Fitting an Antibody to Bacteriophage Lambda Head Decoration Protein D

A protein surface rich in threonine, asparagine and acidic residues is well solvated by water, and a binder must repay the cost of each polar group it buries. Such is the site on bacteriophage lambda head decoration protein D, where mostly polar loops lie alongside a few nonpolar side chains. Our binder is an antibody Fv. All structures and binding outcomes here come from computed predictions, not measurements.

The target sequence is: MPTNEQIKPKTYGDIVVNKVLGVNAKVETTKALECGVVLFSINGGESFAPVTNDNQTATIANAAAVFGVLADNVSATSEADVLVLGEVKLSGVATELKTALFKQKIIIREV

The starting design is: VH: EVQLVESGAEVKKPGSSVKVSCKASGGNFRNFDISWVRQAPGQGLEWMGRIIVKEGTTRYAQKFQGRVTITADESTSTAYMELSSLRSEDTAVYYCARLVILRFILEMAYWGQGTTVTVSS VL: QSALTQPASVSGSLGQSVTISCTGTSSYNLGDYYVSWYQQHPGKAPNLMIYDDKRPSGVSNRFSGSKSGNTASLTISGLQAEDEADYYCSSTDDDGTYVFGGGTKLTVL

Folding the sequences together gives this model.
């Protein structure tokens, strides 16, 4: 029987296993984002935006793309902590994206 | 560079279907996202839907849900848009466009030449 | 009707500037979306002119885009005869759906 409990906001402790390197960078978004969202940058890490189901193929195929994982909650475009090296607990990450993250030494621990 | 060449003009009867092709060259078609946009005579642009070629996943505008099917064939580097149950109001030019990441979002940066579909009773 | 409203037509004289507006609704606020602009000459496919506030390679710096609140604007300075065309705004967010405005016919006098 499926539970009717509300989904609680994710926190840093729910997501980050080991942050070896984080950067404080501009995160551009039209929606609120929770900690654990995978991000991409195509401008050398000057700013990041969320990887979505609709842009994932294009971002992975873009040779300029670098990735990170949001280590904050953000409500709108703002400076935020972005994990660029380390280990995170995430679920439902597509194999191709997990591979791209692993090449950058961002390790996904499935939960 | 990237070029999209669409199939030739079609004349169709109401109630039938049309399938327009969009052949891509330049670049790696498997990595393409292809949108379809139509324009009735004297009217504006109307987004119909898109396909992520690698995954085969589609998203359709609500107006066309149930009548439009977008597919892709990697072996021929060709995307297709099929519109069923045609009506005279479906008379339009049908464009394919390739979406690319520009800054933060997917933008329709490359366009086919358009395919005129005429539905006459 | 589209969630994006454009004037049906605007006009400007050679060498002048013109601004074309694109406005959302109370329930479709352009502050929550990215806006792009397309130029279309008669019988031709649309051409991407502006994405957000940037120009693709090859697009003249006479074209600029901006957004303030619920209104996005395309400004064309130094009008030339070739600028006479239809102009469409479009909006999207991270969800991969697109909406076009109704289009604006620019007449160069």
């Amino acid at each position: 029987m499926p539970t009717n409990e509300q989904i609680k906001p994710k926190t840093y402790g729910d997501i980050v296993v080991n942050k070896v390197l984080g950067v404080n960078a501009k995160v551009e978004t039209t929606k609120a984002l929770e900690c654990g969202v995978v991000l991409f940058s195509i401008n050398g890490g000057e700013s990041f935006a969320p990887v979505t189901n609709d842009n994932q193929t294009a971002t992975i195929a873009n040779a300029a793309a670098v990735f990170g994982v949001l280590a904050d909650n953000v409500s709108a475009t703002s400076e935020a902590d972005v994990l660029v090296l380390g280990e995170v607990k995430l679920s439902g990450v597509a194999t191709e994206l997990k591979t791209a993250l692993f090449k950058q030494k961002i390790i996904i621990r499935e939960v | 560079e990237v070029q999209l060449v669409e199939s030739g003009a079609e004349v169709k009867k109401p109630g039938s279907s049309v399938k327009v092709s969009c052949k891509a060259s330049g670049g790696n078609f498997r990595n393409f996202d292809i949108s379809w946009v139509r324009q009735a005579p004297g009217q504006g642009l109307e987004w119909m839907g898109r396909i992520i070629v690698k995954e085969g996943t589609t998203r359709y505008a609500q107006k066309f849900q149930g009548r439009v099917t977008i597919t892709a064939d990697e072996s021929t580097s060709t995307a297709y848009m099929e519109l069923s149950s045609l009506r005279s109001e479906d008379t339009a030019v049908y464009y394919c466009a390739r979406l690319v990441i520009l800054r933060f979002i997917l933008e329709m940066a490359y366009w086919g030449q358009g395919t005129t579909v005429t539905v006459s009773s | 009707q589209s969630a994006l409203t454009q004037p049906a037509s605007v006009s400007g004289s050679l060498g002048q500037s013109v601004t074309i507006s694109c406005t959302g609704t109370s329930s479709y606020n352009l502050g929550d979306y990215y806006v792009s602009w397309y130029q279309q000459h008669p019988g031709k496919a649309p051409n991407l002119m502006i994405y957000d506030d940037k120009r693709p390679s090859g697009v003249s710096n006479r074209f600029s885009g901006s957004k303030s609140g619920n209104t996005a604007s395309l400004t064309i300075s130094g009008l030339q005869a070739e600028d006479e065309a239809d102009y469409y705004c479009s909006s999207t967010d991270d969800d991969g759906t697109y909406v076009f405005g109704g289009g604006t016919k620019l007449t160069v006098l």

Numbering is sequential along each chain. Binder residues carry the label VH or VL, and unlabelled residues belong to the target. Each candidate is made from and compared with the baseline, the best design so far, and its changes carry forward only if it becomes the new baseline.

The first candidate combines I to M at VH position 52 with I to T at VH position 101, which makes predicted binding weaker. In the baseline, VH I52 in CDR-H2 rests against T57, while VH I101 in CDR-H3 meets F40, A58 and T59. The candidate cannot be placed reliably on the target. Threonine may be too small and polar for the patch around F40, but the effects of the paired changes cannot be separated.

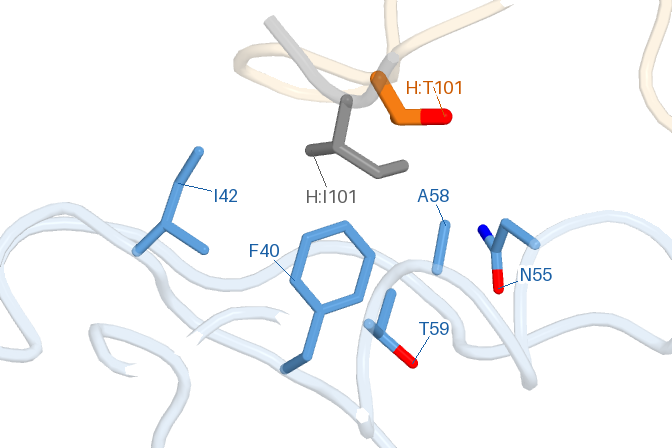
I to T at VH position 101 is overlaid on the baseline pose, with the old side chain gray, the new one orange, and target residues including F40, A58 and T59 blue. Here and below, any dashes link polar atoms that lie close in one sampled model; the text goes by what most predictions agree on, which may be fewer bonds.

With Y to G at VL position 34, the binder's modelled hold on the target loosens. This CDR-L1 tyrosine lies against T30, and without it no dependable binding arrangement emerges. Glycine removes the ring and frees the backbone, either of which could be costly.

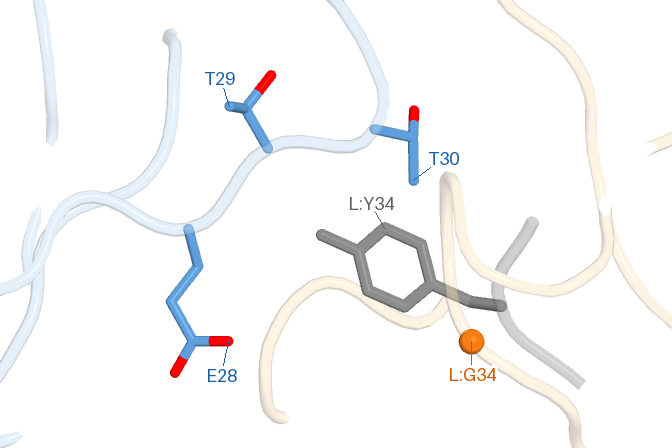
Y to G at VL position 34 is overlaid on the baseline pose beside target E28, T29 and T30.

Given R to L at VH position 103, the model expects diminished binding. The CDR-H3 arginine forms a salt bridge with E28, which leucine cannot do. The candidate's placement is uncertain, suggesting that this baseline relies on the charge pair.

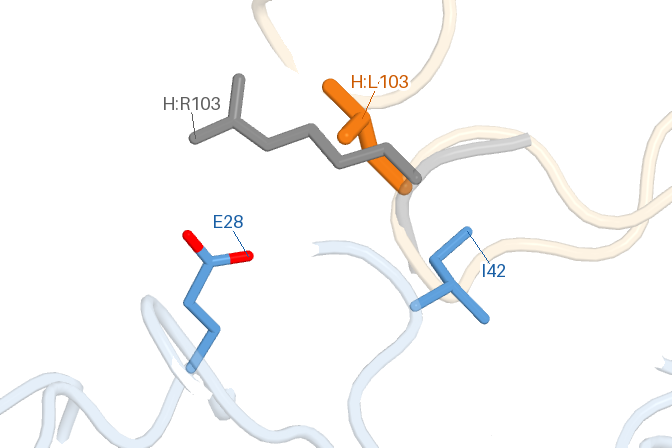
R to L at VH position 103 is shown with target E28 and I42.

Changing K to H at VH position 54 makes computed binding weaker. The CDR-H2 lysine lies along T57 and pairs with the carboxylate of E96. Histidine, shorter and mostly neutral, probably cannot keep that bridge, though there is no trustworthy structure to check.

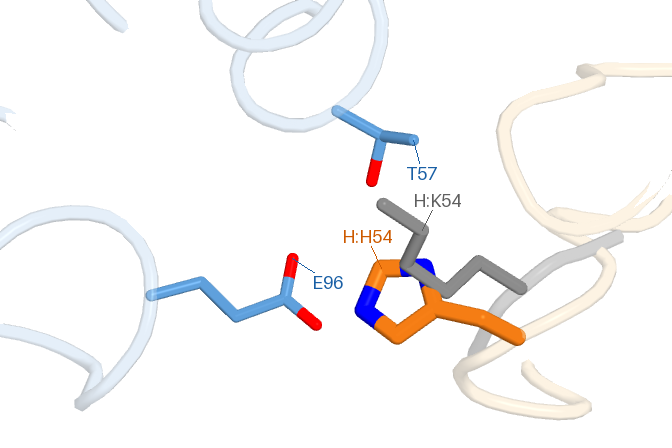
K to H at VH position 54 is shown with target T57 and E96.

With R to Y at VH position 50, the predicted hold loosens. This CDR-H2 arginine forms a salt bridge with target D54 and a hydrogen bond to its backbone. The tyrosine's contacts are unresolved, but its hydroxyl offers no positive charge to balance the aspartate.

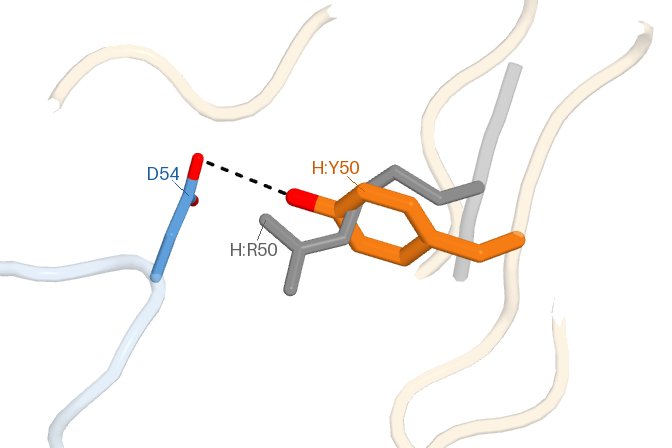
R to Y at VH position 50 appears beside target D54.

Given R to W at VH position 50, the model expects reduced binding. Again the complex is poorly defined. Tryptophan, like tyrosine, puts a rigid, neutral ring in place of a flexible cation, so loss of the pairing with D54 is a plausible common cause.

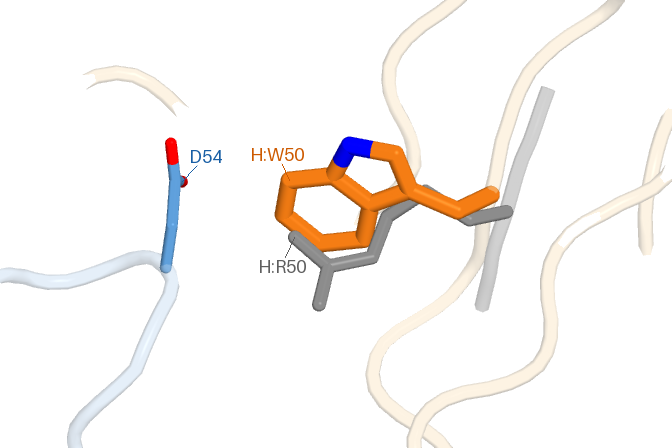
R to W at VH position 50 appears beside target D54.

Combining D to Y at VH position 33 with D to E at VL position 95 makes predicted binding far stronger, and this candidate becomes the baseline. VH D33 in CDR-H1 only grazes D54 and A58. The tyrosine settles against D54, T57 and A58 and hydrogen-bonds to their backbone. VL position 95 in CDR-L3 stays at the fringe of the interface. Elsewhere, VH F104 gains contact with F40 and F48, and VL D94 gains a main-chain hydrogen bond with D54.

Tyrosine seems well suited here: it removes a negative charge near an aspartate, covers surface with its ring, and offers a hydroxyl to the backbone. The contacts point toward it, but neither change is tested alone, so the gain belongs to the pair.

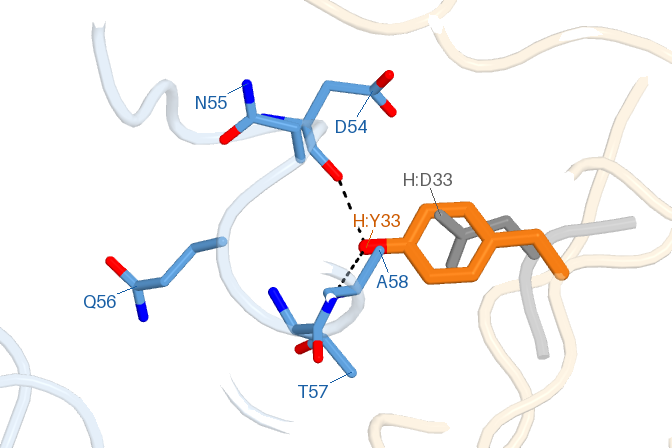
D to Y at VH position 33 is shown with the target stretch from D54 to A58.

With R to G at VH position 103 and D to Y at VL position 32, the modelled hold is essentially unchanged. Glycine gives up the bridge to E28, but also removes a positive charge close to K26, and these effects may offset each other. VL position 32 keeps its backbone hydrogen bond to T30 with either side chain. Contacts from VH L106 and VL D94 to D54 are lost, and the baseline stands.

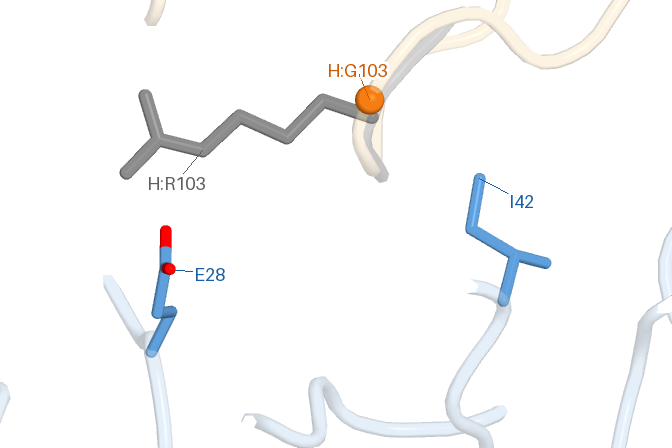
R to G at VH position 103 is shown with target E28 and I42.

Given G to N at VL position 96, the model expects much the same binding. The asparagine sits against D54, which glycine scarcely reaches, while VH R59 gains a salt bridge to D54 and VL D94 a backbone hydrogen bond to T52. However, VH F104 loses contact with F40, S47 and F48. Gains in one region appear to be paid for in another.

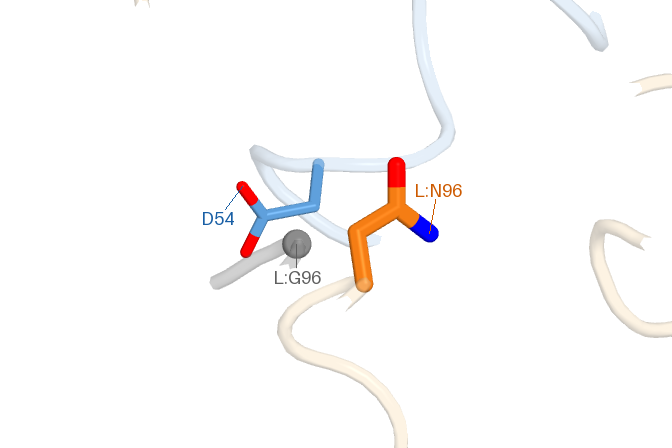
G to N at VL position 96 appears beside target D54.

Changing F to W at VH position 104 makes predicted binding no different to speak of. Both rings meet E28, F40 and A49, while only phenylalanine also contacts S47 and F48. The larger ring seems to find no further useful surface.

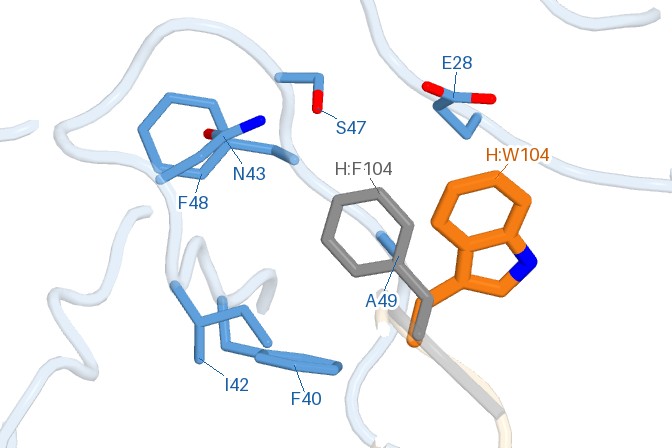
F to W at VH position 104 is shown among target residues including E28, F40 and A49.

With Y to R at VH position 33 and R to I at VH position 50, the computed hold loosens greatly. The candidate gives up both the tyrosine's contacts and the existing salt bridge to D54, and has no reliable docked structure. A new arginine at VH position 33 apparently cannot compensate, although each change's share of the loss is unknown.

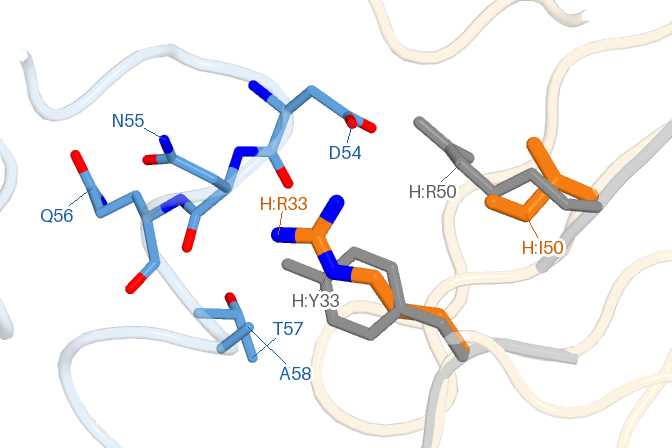
Y to R at VH position 33 and R to I at VH position 50 are overlaid on the baseline pose beside target D54 through A58.

Given I to F at VH position 52, the model expects greatly diminished binding. Isoleucine fits against T57, whereas the phenylalanine candidate has no convincing placement. Both side chains are nonpolar, so size or shape is the likely difficulty.

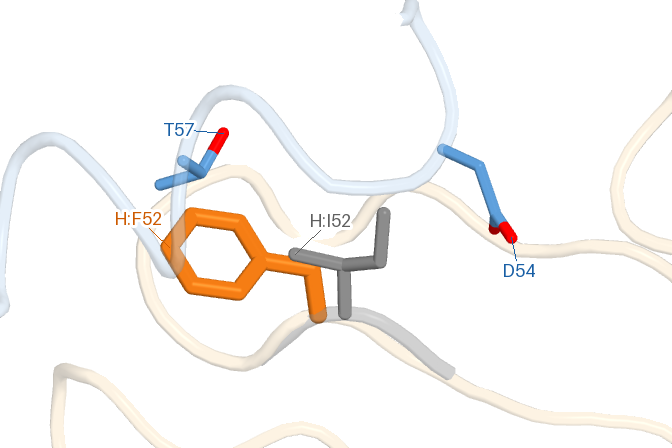
I to F at VH position 52 is shown with target D54 and T57.

Changing R to E at VH position 50 makes predicted binding weaker. The salt bridge gives way to a carboxylate close to that of D54, turning attraction into repulsion. Together with the aromatic replacements, this suggests a preference for positive charge here.

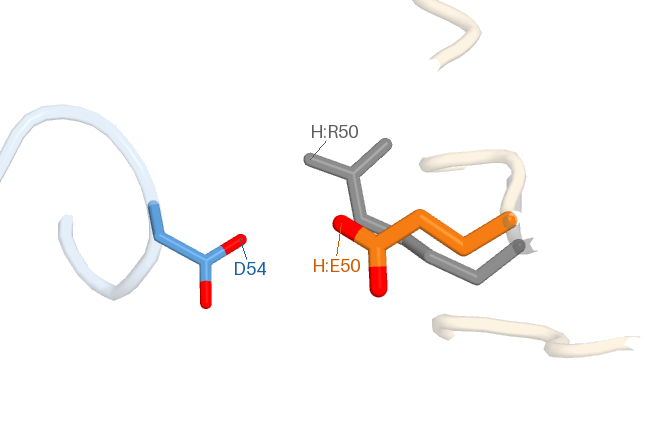
R to E at VH position 50 appears beside target D54.

With I to L at VH position 101, the modelled hold tightens, and the candidate becomes the baseline. Leucine keeps the contacts with F40, A58 and T59 and also reaches I42. It has the same volume as isoleucine but branches farther from the backbone, which may fit this largely nonpolar patch better. The gain comes despite lost hydrogen bonds from VH Y33 to T57 and from VL D94 to D54.

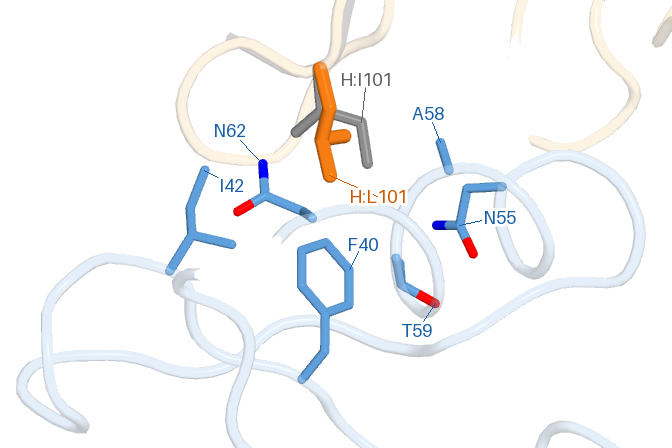
I to L at VH position 101 is shown among target residues including F40, I42, A58 and T59.

Given Y to H at VL position 33, the model expects practically unaltered binding. Either ring merely brushes T30, so there is probably little to gain or lose.

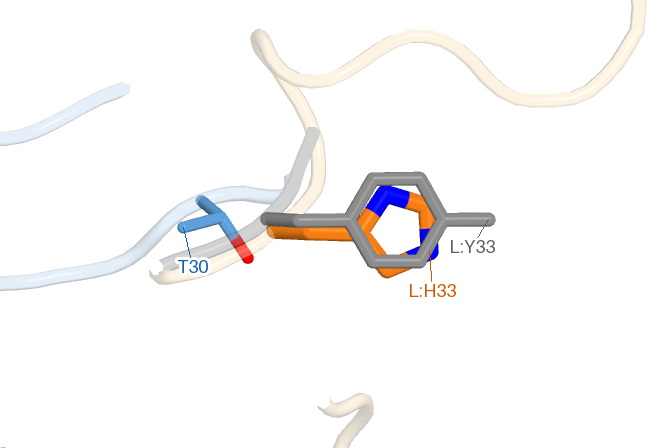
Y to H at VL position 33 appears beside target T30.

Changing R to L at VH position 103 in the present baseline makes predicted binding stronger, and the change is kept. Leucine gives up the bridge to E28, removes the like charge near K26, and rests against N43. The same change weakens predicted binding in the starting design, where the arginine shows no such encounter with K26. Perhaps the intervening changes secure the interface enough to make the bridge dispensable. A substitution's value depends on its background.

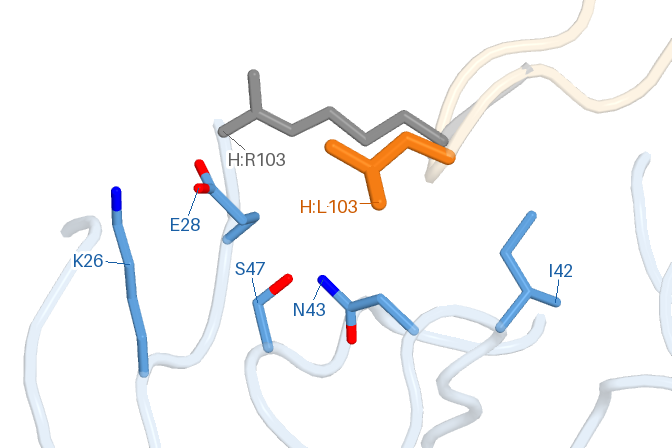
R to L at VH position 103 is shown among target residues including K26, E28 and N43.

With R to K at VH position 50 and F to E at VH position 104, the predicted hold is about the same. Lysine preserves the bridge to D54. Glutamate trades packing against E28 and A49 for a like charge near E28, and some packing by VH Y33 and VL D94 also disappears. New contacts may compensate: VH L103 meets I42, the VL D32 backbone bonds to K31, and VL Y34 bonds to the T29 backbone. Neither change is kept.

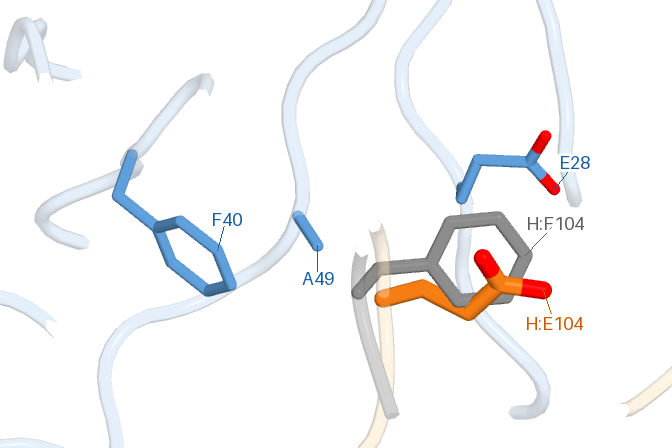
F to E at VH position 104 is shown with target E28, F40 and A49.

The best design overall carries VH Y33, VH L101, VH L103 and VL E95. Its interface is modelled with confidence, and its predicted binding is far stronger than that of the start.

Its sequence is: VH: EVQLVESGAEVKKPGSSVKVSCKASGGNFRNFYISWVRQAPGQGLEWMGRIIVKEGTTRYAQKFQGRVTITADESTSTAYMELSSLRSEDTAVYYCARLVLLLFILEMAYWGQGTTVTVSS VL: QSALTQPASVSGSLGQSVTISCTGTSSYNLGDYYVSWYQQHPGKAPNLMIYDDKRPSGVSNRFSGSKSGNTASLTISGLQAEDEADYYCSSTDDEGTYVFGGGTKLTVL

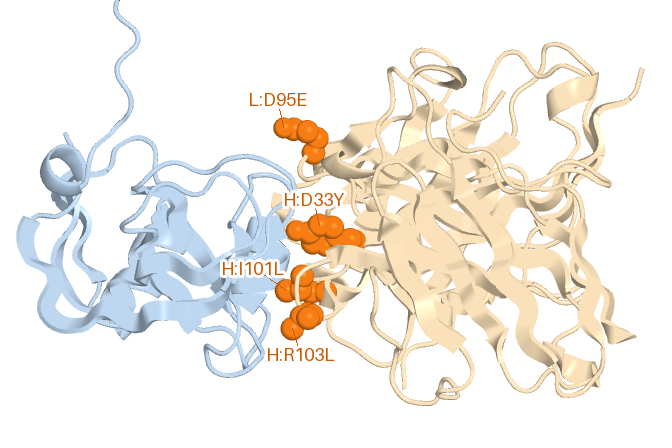
The whole final complex shows the target in pale blue and the binder in pale orange, with side chains that differ from the start as orange spheres.

For this target, the predictions favor a binder built around the stretch from D54 to T59. They support tyrosine at VH position 33 to cover that stretch and bond to its backbone, a positive side chain at VH position 50 for D54, isoleucine at VH position 52 against T57, and lysine at VH position 54 to reach E96. Leucine suits VH position 101 beside F40 and I42, and VL Y34 is worth keeping against T30. Leucine at VH position 103 is favored only with the other retained changes in place, while VH position 104 and VL positions 32, 33 and 96 tolerate the replacements tried. The predictions argue against neutral or acidic residues at VH position 50, a bulky ring at VH position 52, histidine at VH position 54, and removal of the side chain at VL position 34.